User: What chemical problem does this site on octanoyltransferase pose for a 68-residue minibinder?

Advisor: The site mixes an exposed strand edge, which offers backbone hydrogen bonds, with nonpolar and charged side chains. A binder must repay the cost of stripping water from whichever polar groups it covers. All structures and binding outcomes here are computed, not measured.

User: Here is the target: MRVFTDSRHAETPDQLWLVEHPPVFTQGQNGQPEHLLDPGDIPVISTDRGGQVTYHGPGQQVMYVLLDLRRRKLGVRALVTLLEQTVIELLAEYGITAEARTDAPGVYVEGAKVASLGLRVRRGCSYHGVSLNVAMDLAPFERINPCGYPNLPVTQLSLLGIAASRQEIAARISALFTKNLR

And the starting binder: RIWAIVIEPGDDGTLNLSAARLDGPPDEEADRAMARQAAEALRRFFRVPPERFGSFRLSPAELEALLQ

Predicted structure:
């Protein structure tokens, strides 16, 4: 992500990358080894994103947010808020009340984390983004302290009664985010 | 302008890339051009070993053009 962001020019279009990862733990820049409890066979990759350790795996919708923030006249904090609100609005369309927290970054439903955020900005351009738990194996989250918080509950859309496919969620989250950028 | 780049595993374990403009009407030629640029970015800037990701799936013409 960083090398792509450093290679951008003024005409490079803004992009949302909608991806799904094989099982992987990622360490952010603030990642502490004590929060990586038992990775097992799952690879651990260091990254330059903000935040602590997290998990990505099949059934989690990842959206990388590759924006020229100078061109959009958008601050990093505003981008984080925009991403949080996008996920909250998405869940509200399915009748689920969600919230962001100041004490534990992410989007939560009744205290359980459903989405994680981690961004970096270089030369006015953002990279990394948001991960949303749709219908995945949550067990690997027990092997870490997500965002450095021991015993932080995690949930996913399927457990919240949302039957939409990951692909439907990808289409909707990207559309909502784009609407909110306007 | 803003584009969605969708990366999905294919039936044979390859990666399928597609692109769609999010802030305007569909443009099939421009969408394909963005998908090609994303494939090049994956090759050039995200040199992730193949064992972590599946293979790219591009048409033979698209793959050859990317390698040129």
């Amino acid at each position: 992500m960083r090398v792509f962001t450093d290679s951008r020019h003024a005409e490079t279009p803004d992009q949302l990358w909608l991806v799904e990862h094989p099982p992987v733990f990622t360490q952010g820049q603030n990642g502490q080894p004590e929060h990586l409890l038992d990775p097992g066979d799952i690879p651990v990759i260091s990254t330059d994103r903000g935040g602590q350790v997290t998990y990505h795996g099949p059934g989690q919708q990842v959206m990388y947010v590759l924006l020229d923030l100078r061109r959009r006249k958008l601050g990093v904090r505003a981008l984080v808020t925009l991403l949080e609100q996008t996920v909250i609005e998405l869940l509200a369309e399915y009748g689920i009340t969600a919230e962001a927290r100041t004490d534990a970054p992410g989007v939560y439903v009744e205290g359980a984390k459903v989405a994680s955020l981690g961004l970096r900005v270089r030369r006015g351009c953002s990279y990394h983004g948001v991960s949303l738990n749709v219908a995945m194996d949550l067990a690997p989250f027990e092997r870490i302290n997500p965002c450095g918080y021991p015993n932080l509950p995690v949930t996913q859309l399927s457990l919240l009664g949302i039957a939409a496919s990951r692909q439907e969620i990808a289409a909707r989250i990207s559309a909502l985010f784009t609407k909110n950028l306007r | 302008r803003i584009w969605a780049i969708v990366i999905e595993p294919g039936d044979d374990g390859t990666l399928n890339l597609s692109a769609a403009r999010l802030d305007g009407p569909p443009d099939e030629e421009a969408d394909r051009a963005m998908a090609r640029q994303a494939a090049e970015a994956l090759r050039r800037f995200f040199r992730v070993p193949p064992e972590r990701f599946g293979s790219f799936r591009l048409s033979p013409a698209e793959l050859e053009a990317l390698l040129q």

How do they meet?

Advisor: In the model, the binder's first strand pairs with target D14, L16 and L18, while its first helix covers target V3, F4 and W17.

User: Should I expect E64I, in the binder's third helix, to leave binding intact or change it?

Advisor: Change it, for the better, the prediction says. Glutamate has no lasting contact, whereas isoleucine meets target P22, V24 and I45, a patch that plausibly prefers hydrocarbon to charge. Binder P60 and L63 also engage, though A38 and A41 lose contacts. This becomes the working design.

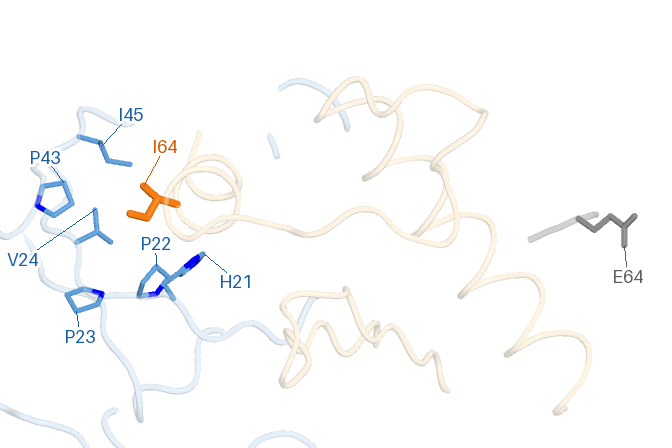
E64I near target P22, V24 and I45, with the old binder overlaid on the new pose, the old side chain gray, the new orange and target residues blue. In every panel, a dashed line is a polar contact in that particular model; the description keeps to bonds found in a majority of the models.

User: Would you expect I2R and W3Y in the first strand, plus L63F in the third helix, to loosen the hold?

Advisor: Yes, it is predicted to loosen greatly, with no reliable placement left. In the working design, binder I2 touches target D14 and L16, W3 rests on target P13, and L63 on target P22. The blame can't be divided, and none is kept.

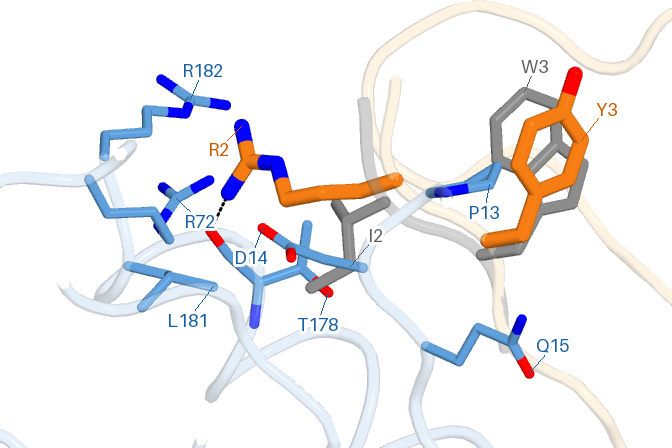
I2R and W3Y, with target P13, D14 and T178.

User: Does A41F, in the first helix, leave binding unchanged?

Advisor: No, predicted binding goes up. Alanine makes no sustained contact, but phenylalanine reaches target V3 and F4, probably burying nonpolar surface that a methyl group cannot. Binder A38 also regains target W17. A41F joins the working design.

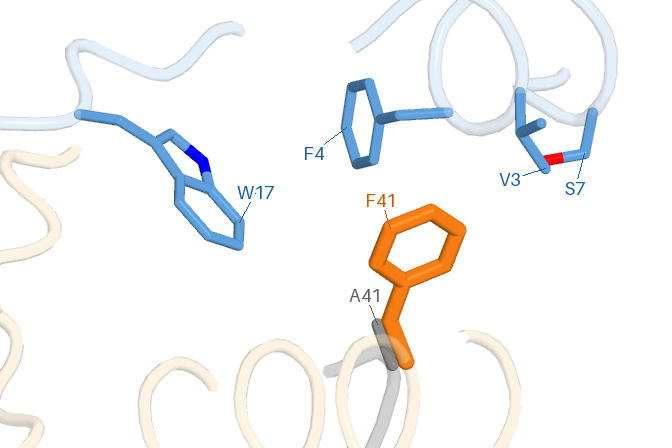
A41F, with target V3, F4 and W17.

User: Is binding impaired by A61E, in the third helix?

Advisor: No, it's preserved in the model. Neither side chain engages the target steadily, so the charge probably stays in water. The substitution isn't adopted.

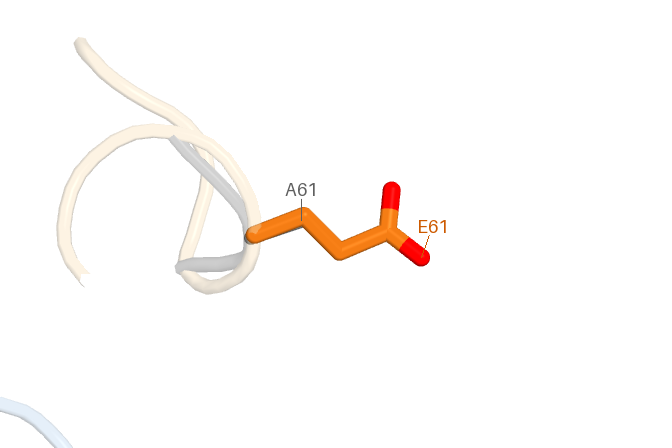
A61E, with no target residue near enough to draw.

User: Should I expect L42V, in the first helix, to change binding?

Advisor: It should stay about intact, by the prediction. Valine touches target W17 as leucine does, and binder F41 now reaches that ring too, perhaps compensating for the shorter side chain. The working design keeps leucine.

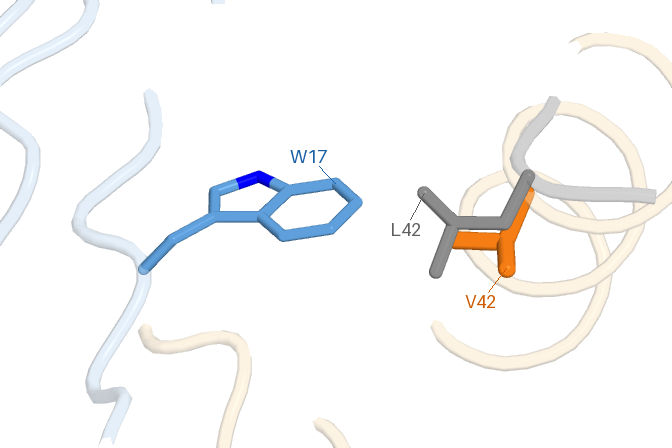
L42V beside target W17.

User: Would you expect I5V in the first strand, with L66R in the third helix, to loosen the hold?

Advisor: Yes, the computed loss is large, and no dependable complex emerges. Binder I5 lies against target Q15 and W17, while L66 only grazes target M1, H21 and Y64. This variant trims one and charges the other, so the cause is unresolved. Both are dropped.

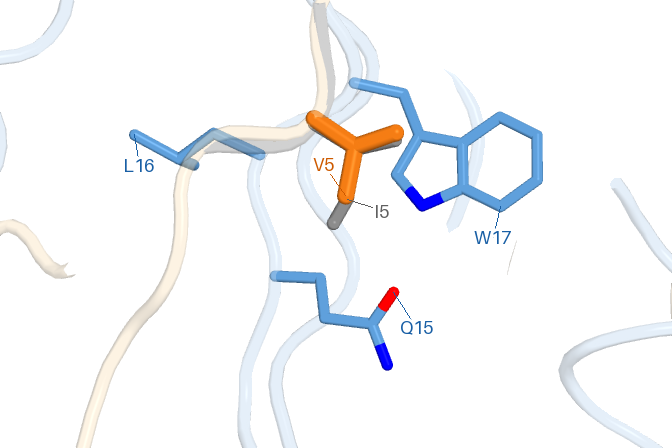
I5V, with target Q15, L16 and W17.

User: Does L67F, near the binder's end, leave binding unchanged?

Advisor: Yes, essentially unchanged in the prediction. Phenylalanine keeps leucine's contacts with target H21, I45, H56 and Y64 and adds V24 and T26, while binder Q68 loses target I45. Wider contact brings no evident benefit, and leucine stays.

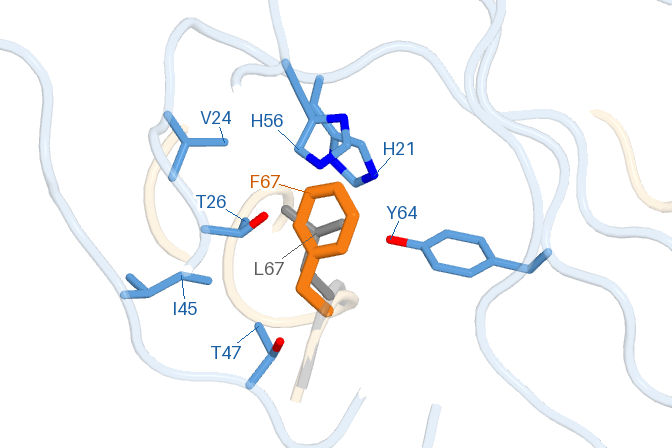
L67F among target H21, V24, T26, I45, H56 and Y64.

User: Is binding impaired by L66R alone?

Advisor: Yes, severely impaired in the model. Arginine finds no stable partner where leucine brushes the target, and the binder shifts, with L63 and I64 losing target P22. A long, charged side chain may unseat this helix, so it is discarded. It could account for the earlier pair's result, leaving I5V unjudged.

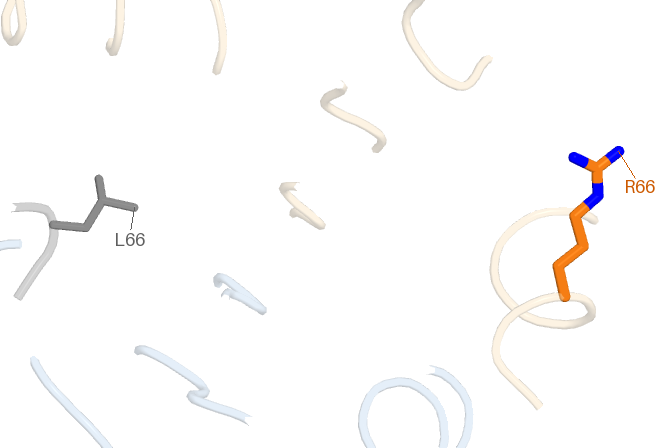
L66R, with the old binder overlaid on the new pose and no target residue near enough to draw.

User: Should I expect E8K in the first strand, with F41L in the first helix, to change binding?

Advisor: Yes, for the worse, as predicted. Binder E8 forms a salt bridge with target R166 and a hydrogen bond with Q167; lysine makes neither. Leucine at 41 retains target F4 but loses V3. Either loss could matter, and neither substitution is kept.

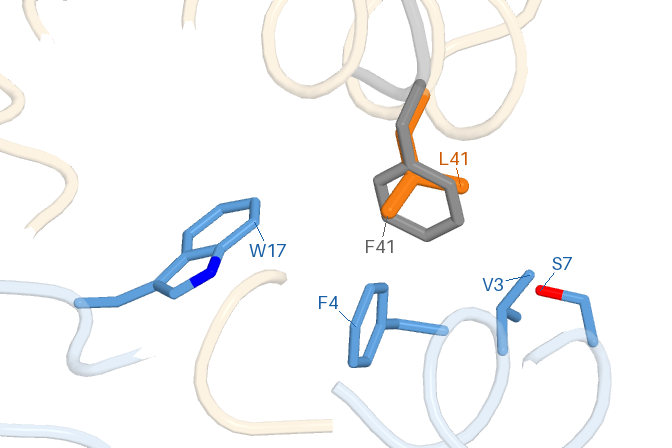
F41L, with target V3, F4 and W17.

User: Would you expect I5A, in the first strand, to loosen the hold?

Advisor: Yes, sharply: the prediction no longer settles on a complex. Isoleucine covers target Q15 and W17 while its backbone bonds to target L16 and L18. Alanine offers less surface and favors strands less, which may undermine both roles. Isoleucine stays.

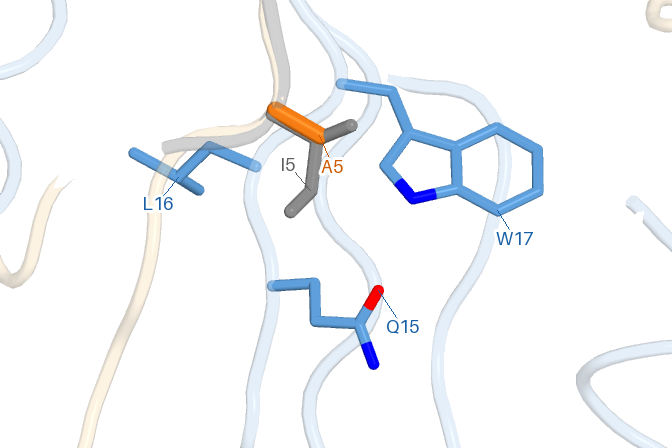
I5A, with target Q15, L16 and W17.

User: Do the loop substitutions R1Q and L22F, with F45Q in the first helix, leave binding unchanged?

Advisor: No, predicted binding goes down. Binder position 1 loses its backbone bond to target D14. Phenylalanine at 22 gives up target L16 while gaining A175 and a backbone bond to R182. Glutamine at 45 still touches target V3, but is more polar. No single cause is isolated, and none carries forward.

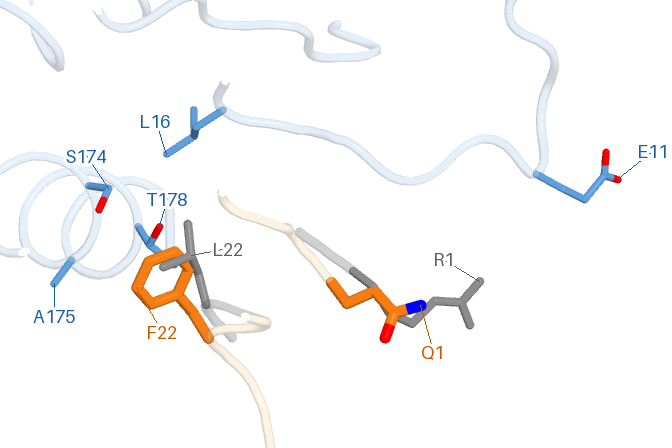
L22F and R1Q, with target E11, L16, S174, A175 and T178.

User: Is binding impaired by W3R, in the first strand?

Advisor: Yes, heavily in the model, which cannot place the binder with confidence. Tryptophan lies against target P13, with backbone bonds to target D14 and L16. Flexible, charged arginine probably replaces that flat ring poorly. It is dropped.

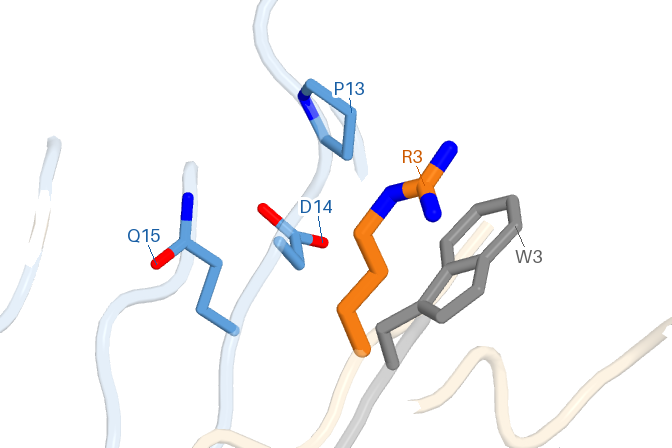
W3R, with target P13, D14 and Q15.

User: Should I expect W3M to leave binding intact or change it?

Advisor: Change it, much for the worse, with the predicted placement again uncertain. Methionine is nonpolar, so greasiness alone seems insufficient. Aromatic faces stack well against proline, which may be what target P13 requires. Tryptophan remains.

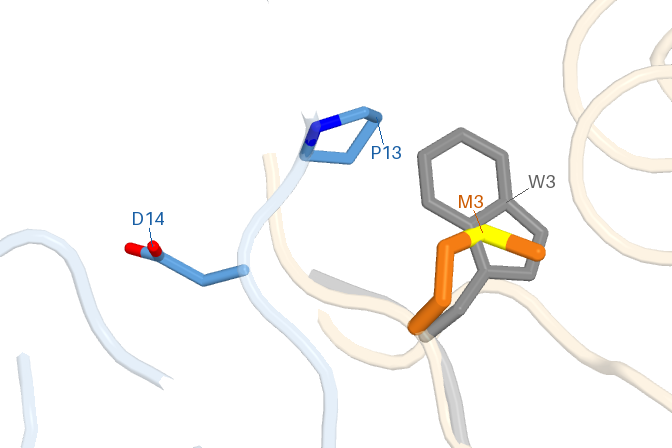
W3M, with target P13 and D14.

User: Would you expect I5A, F41D and I64L together to loosen the hold?

Advisor: Yes, the predicted loss is large, with no trustworthy arrangement. I5A does that alone, so little can be inferred about a charge facing target V3 and F4, or leucine facing target P22, V24 and I45. All are discarded.

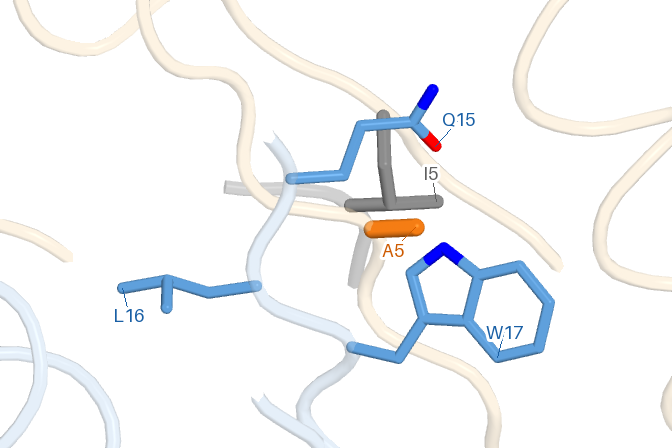
I5A, with target Q15, L16 and W17.

User: Do R1E and W3Y, at the binder's start, leave binding unchanged?

Advisor: No, computed binding goes up. Position 1 trades its backbone bond with target D14 for one with target R72. Tyrosine preserves tryptophan's P13 contact and strand pairing, consistent with a need for an aromatic ring. Binder L66 also gains target M1, and L67 gains T26. Both substitutions enter the working design, with the credit undivided. Tyrosine's fit here suggests that the earlier loss involving W3Y depended on I2R or L63F.

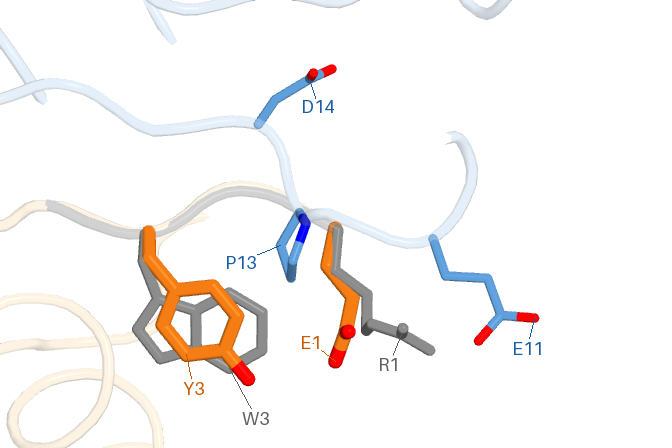
W3Y and R1E, with target E11, P13 and D14.

User: Is binding impaired by L66I, in the third helix?

Advisor: Yes, impaired in the prediction. Isoleucine keeps the backbone bond to target M1, but its side chain leaves M1 for target Y64, and binder Q68 loses its own bond to M1. Branching near the backbone may suit this helix end poorly. Leucine stays.

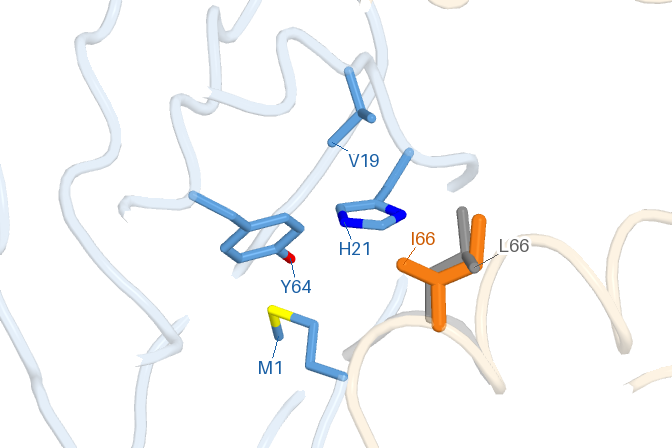
L66I, with target M1, V19, H21 and Y64.

User: Should I expect I2L in the first strand, with I64L and L67I in the third helix, to change binding?

Advisor: Yes, for the better, according to the model. Binder L2 adds target Q15 to D14, L16 and T178. Binder L64 exchanges target I45 for H21, keeping P22 and V24. Binder I67 gives up target I45, H56 and Y64 but gains a backbone bond to H128. These are isomer swaps, so shape is the likely explanation, though none is isolated. All enter the working design.

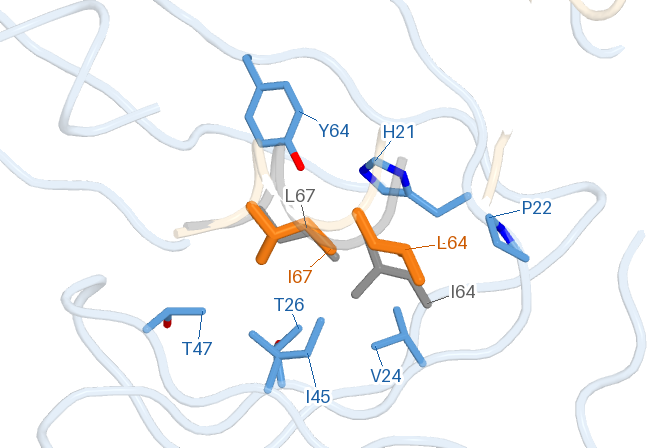
L67I and I64L, with target H21, P22, V24, T26 and I45.

User: Would you expect R57Q in a loop, with L64I and L66I, to loosen the hold?

Advisor: Yes, the predicted hold loosens greatly. Position 57 has no lasting contact either way. Binder I64 trades target H21 for I45, I66 loses side-chain contact with target M1, and binder I7 and A38 leave target W17. L66I is unfavorable alone earlier, but the contacts don't fully explain a drop this large. None is kept.

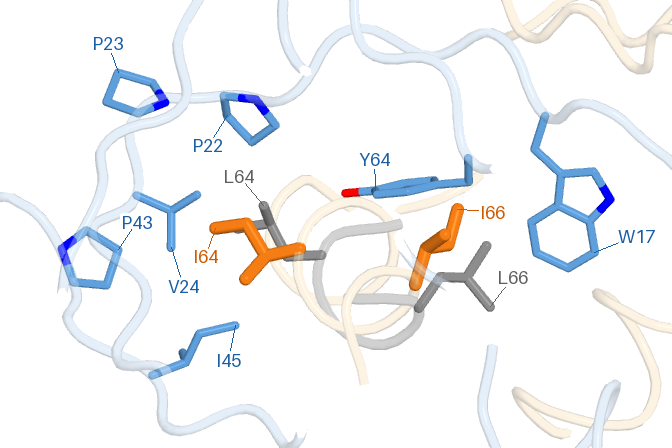
L64I and L66I, with target W17, P22, V24, I45 and Y64.

User: Which design comes out best, and what does this target want?

Advisor: The best carries R1E, I2L, W3Y, A41F, E64L and L67I. Its interface is modelled confidently, and its predicted binding is far better than the starting binder's.

Its sequence is: ELYAIVIEPGDDGTLNLSAARLDGPPDEEADRAMARQAAEFLRRFFRVPPERFGSFRLSPAELLALIQ

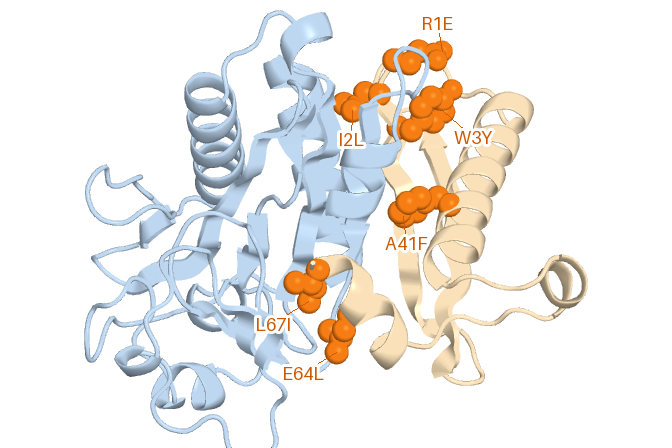
The final complex, with the target pale blue, the binder pale orange and side chains that differ from the start as orange spheres.

Advisor: The predictions favor a strand paired with target D14, L16 and L18, with an aromatic ring at binder position 3 against target P13 and isoleucine at 5 against W17. They favor phenylalanine at binder 41 over target V3 and F4, and an aliphatic side chain at 64 on target P22 and V24. Leucine is the preferred residue tried at binder 66, beside target M1, while 67 accepts several nonpolar shapes near target H21. Glutamate at binder 8, facing target R166, looks worth keeping, though it is never changed alone.

They argue against arginine or methionine at binder 3, alanine at 5, and arginine or isoleucine at 66. Extra contacts alone do not ensure better predicted binding, and even a swap between isomers can matter.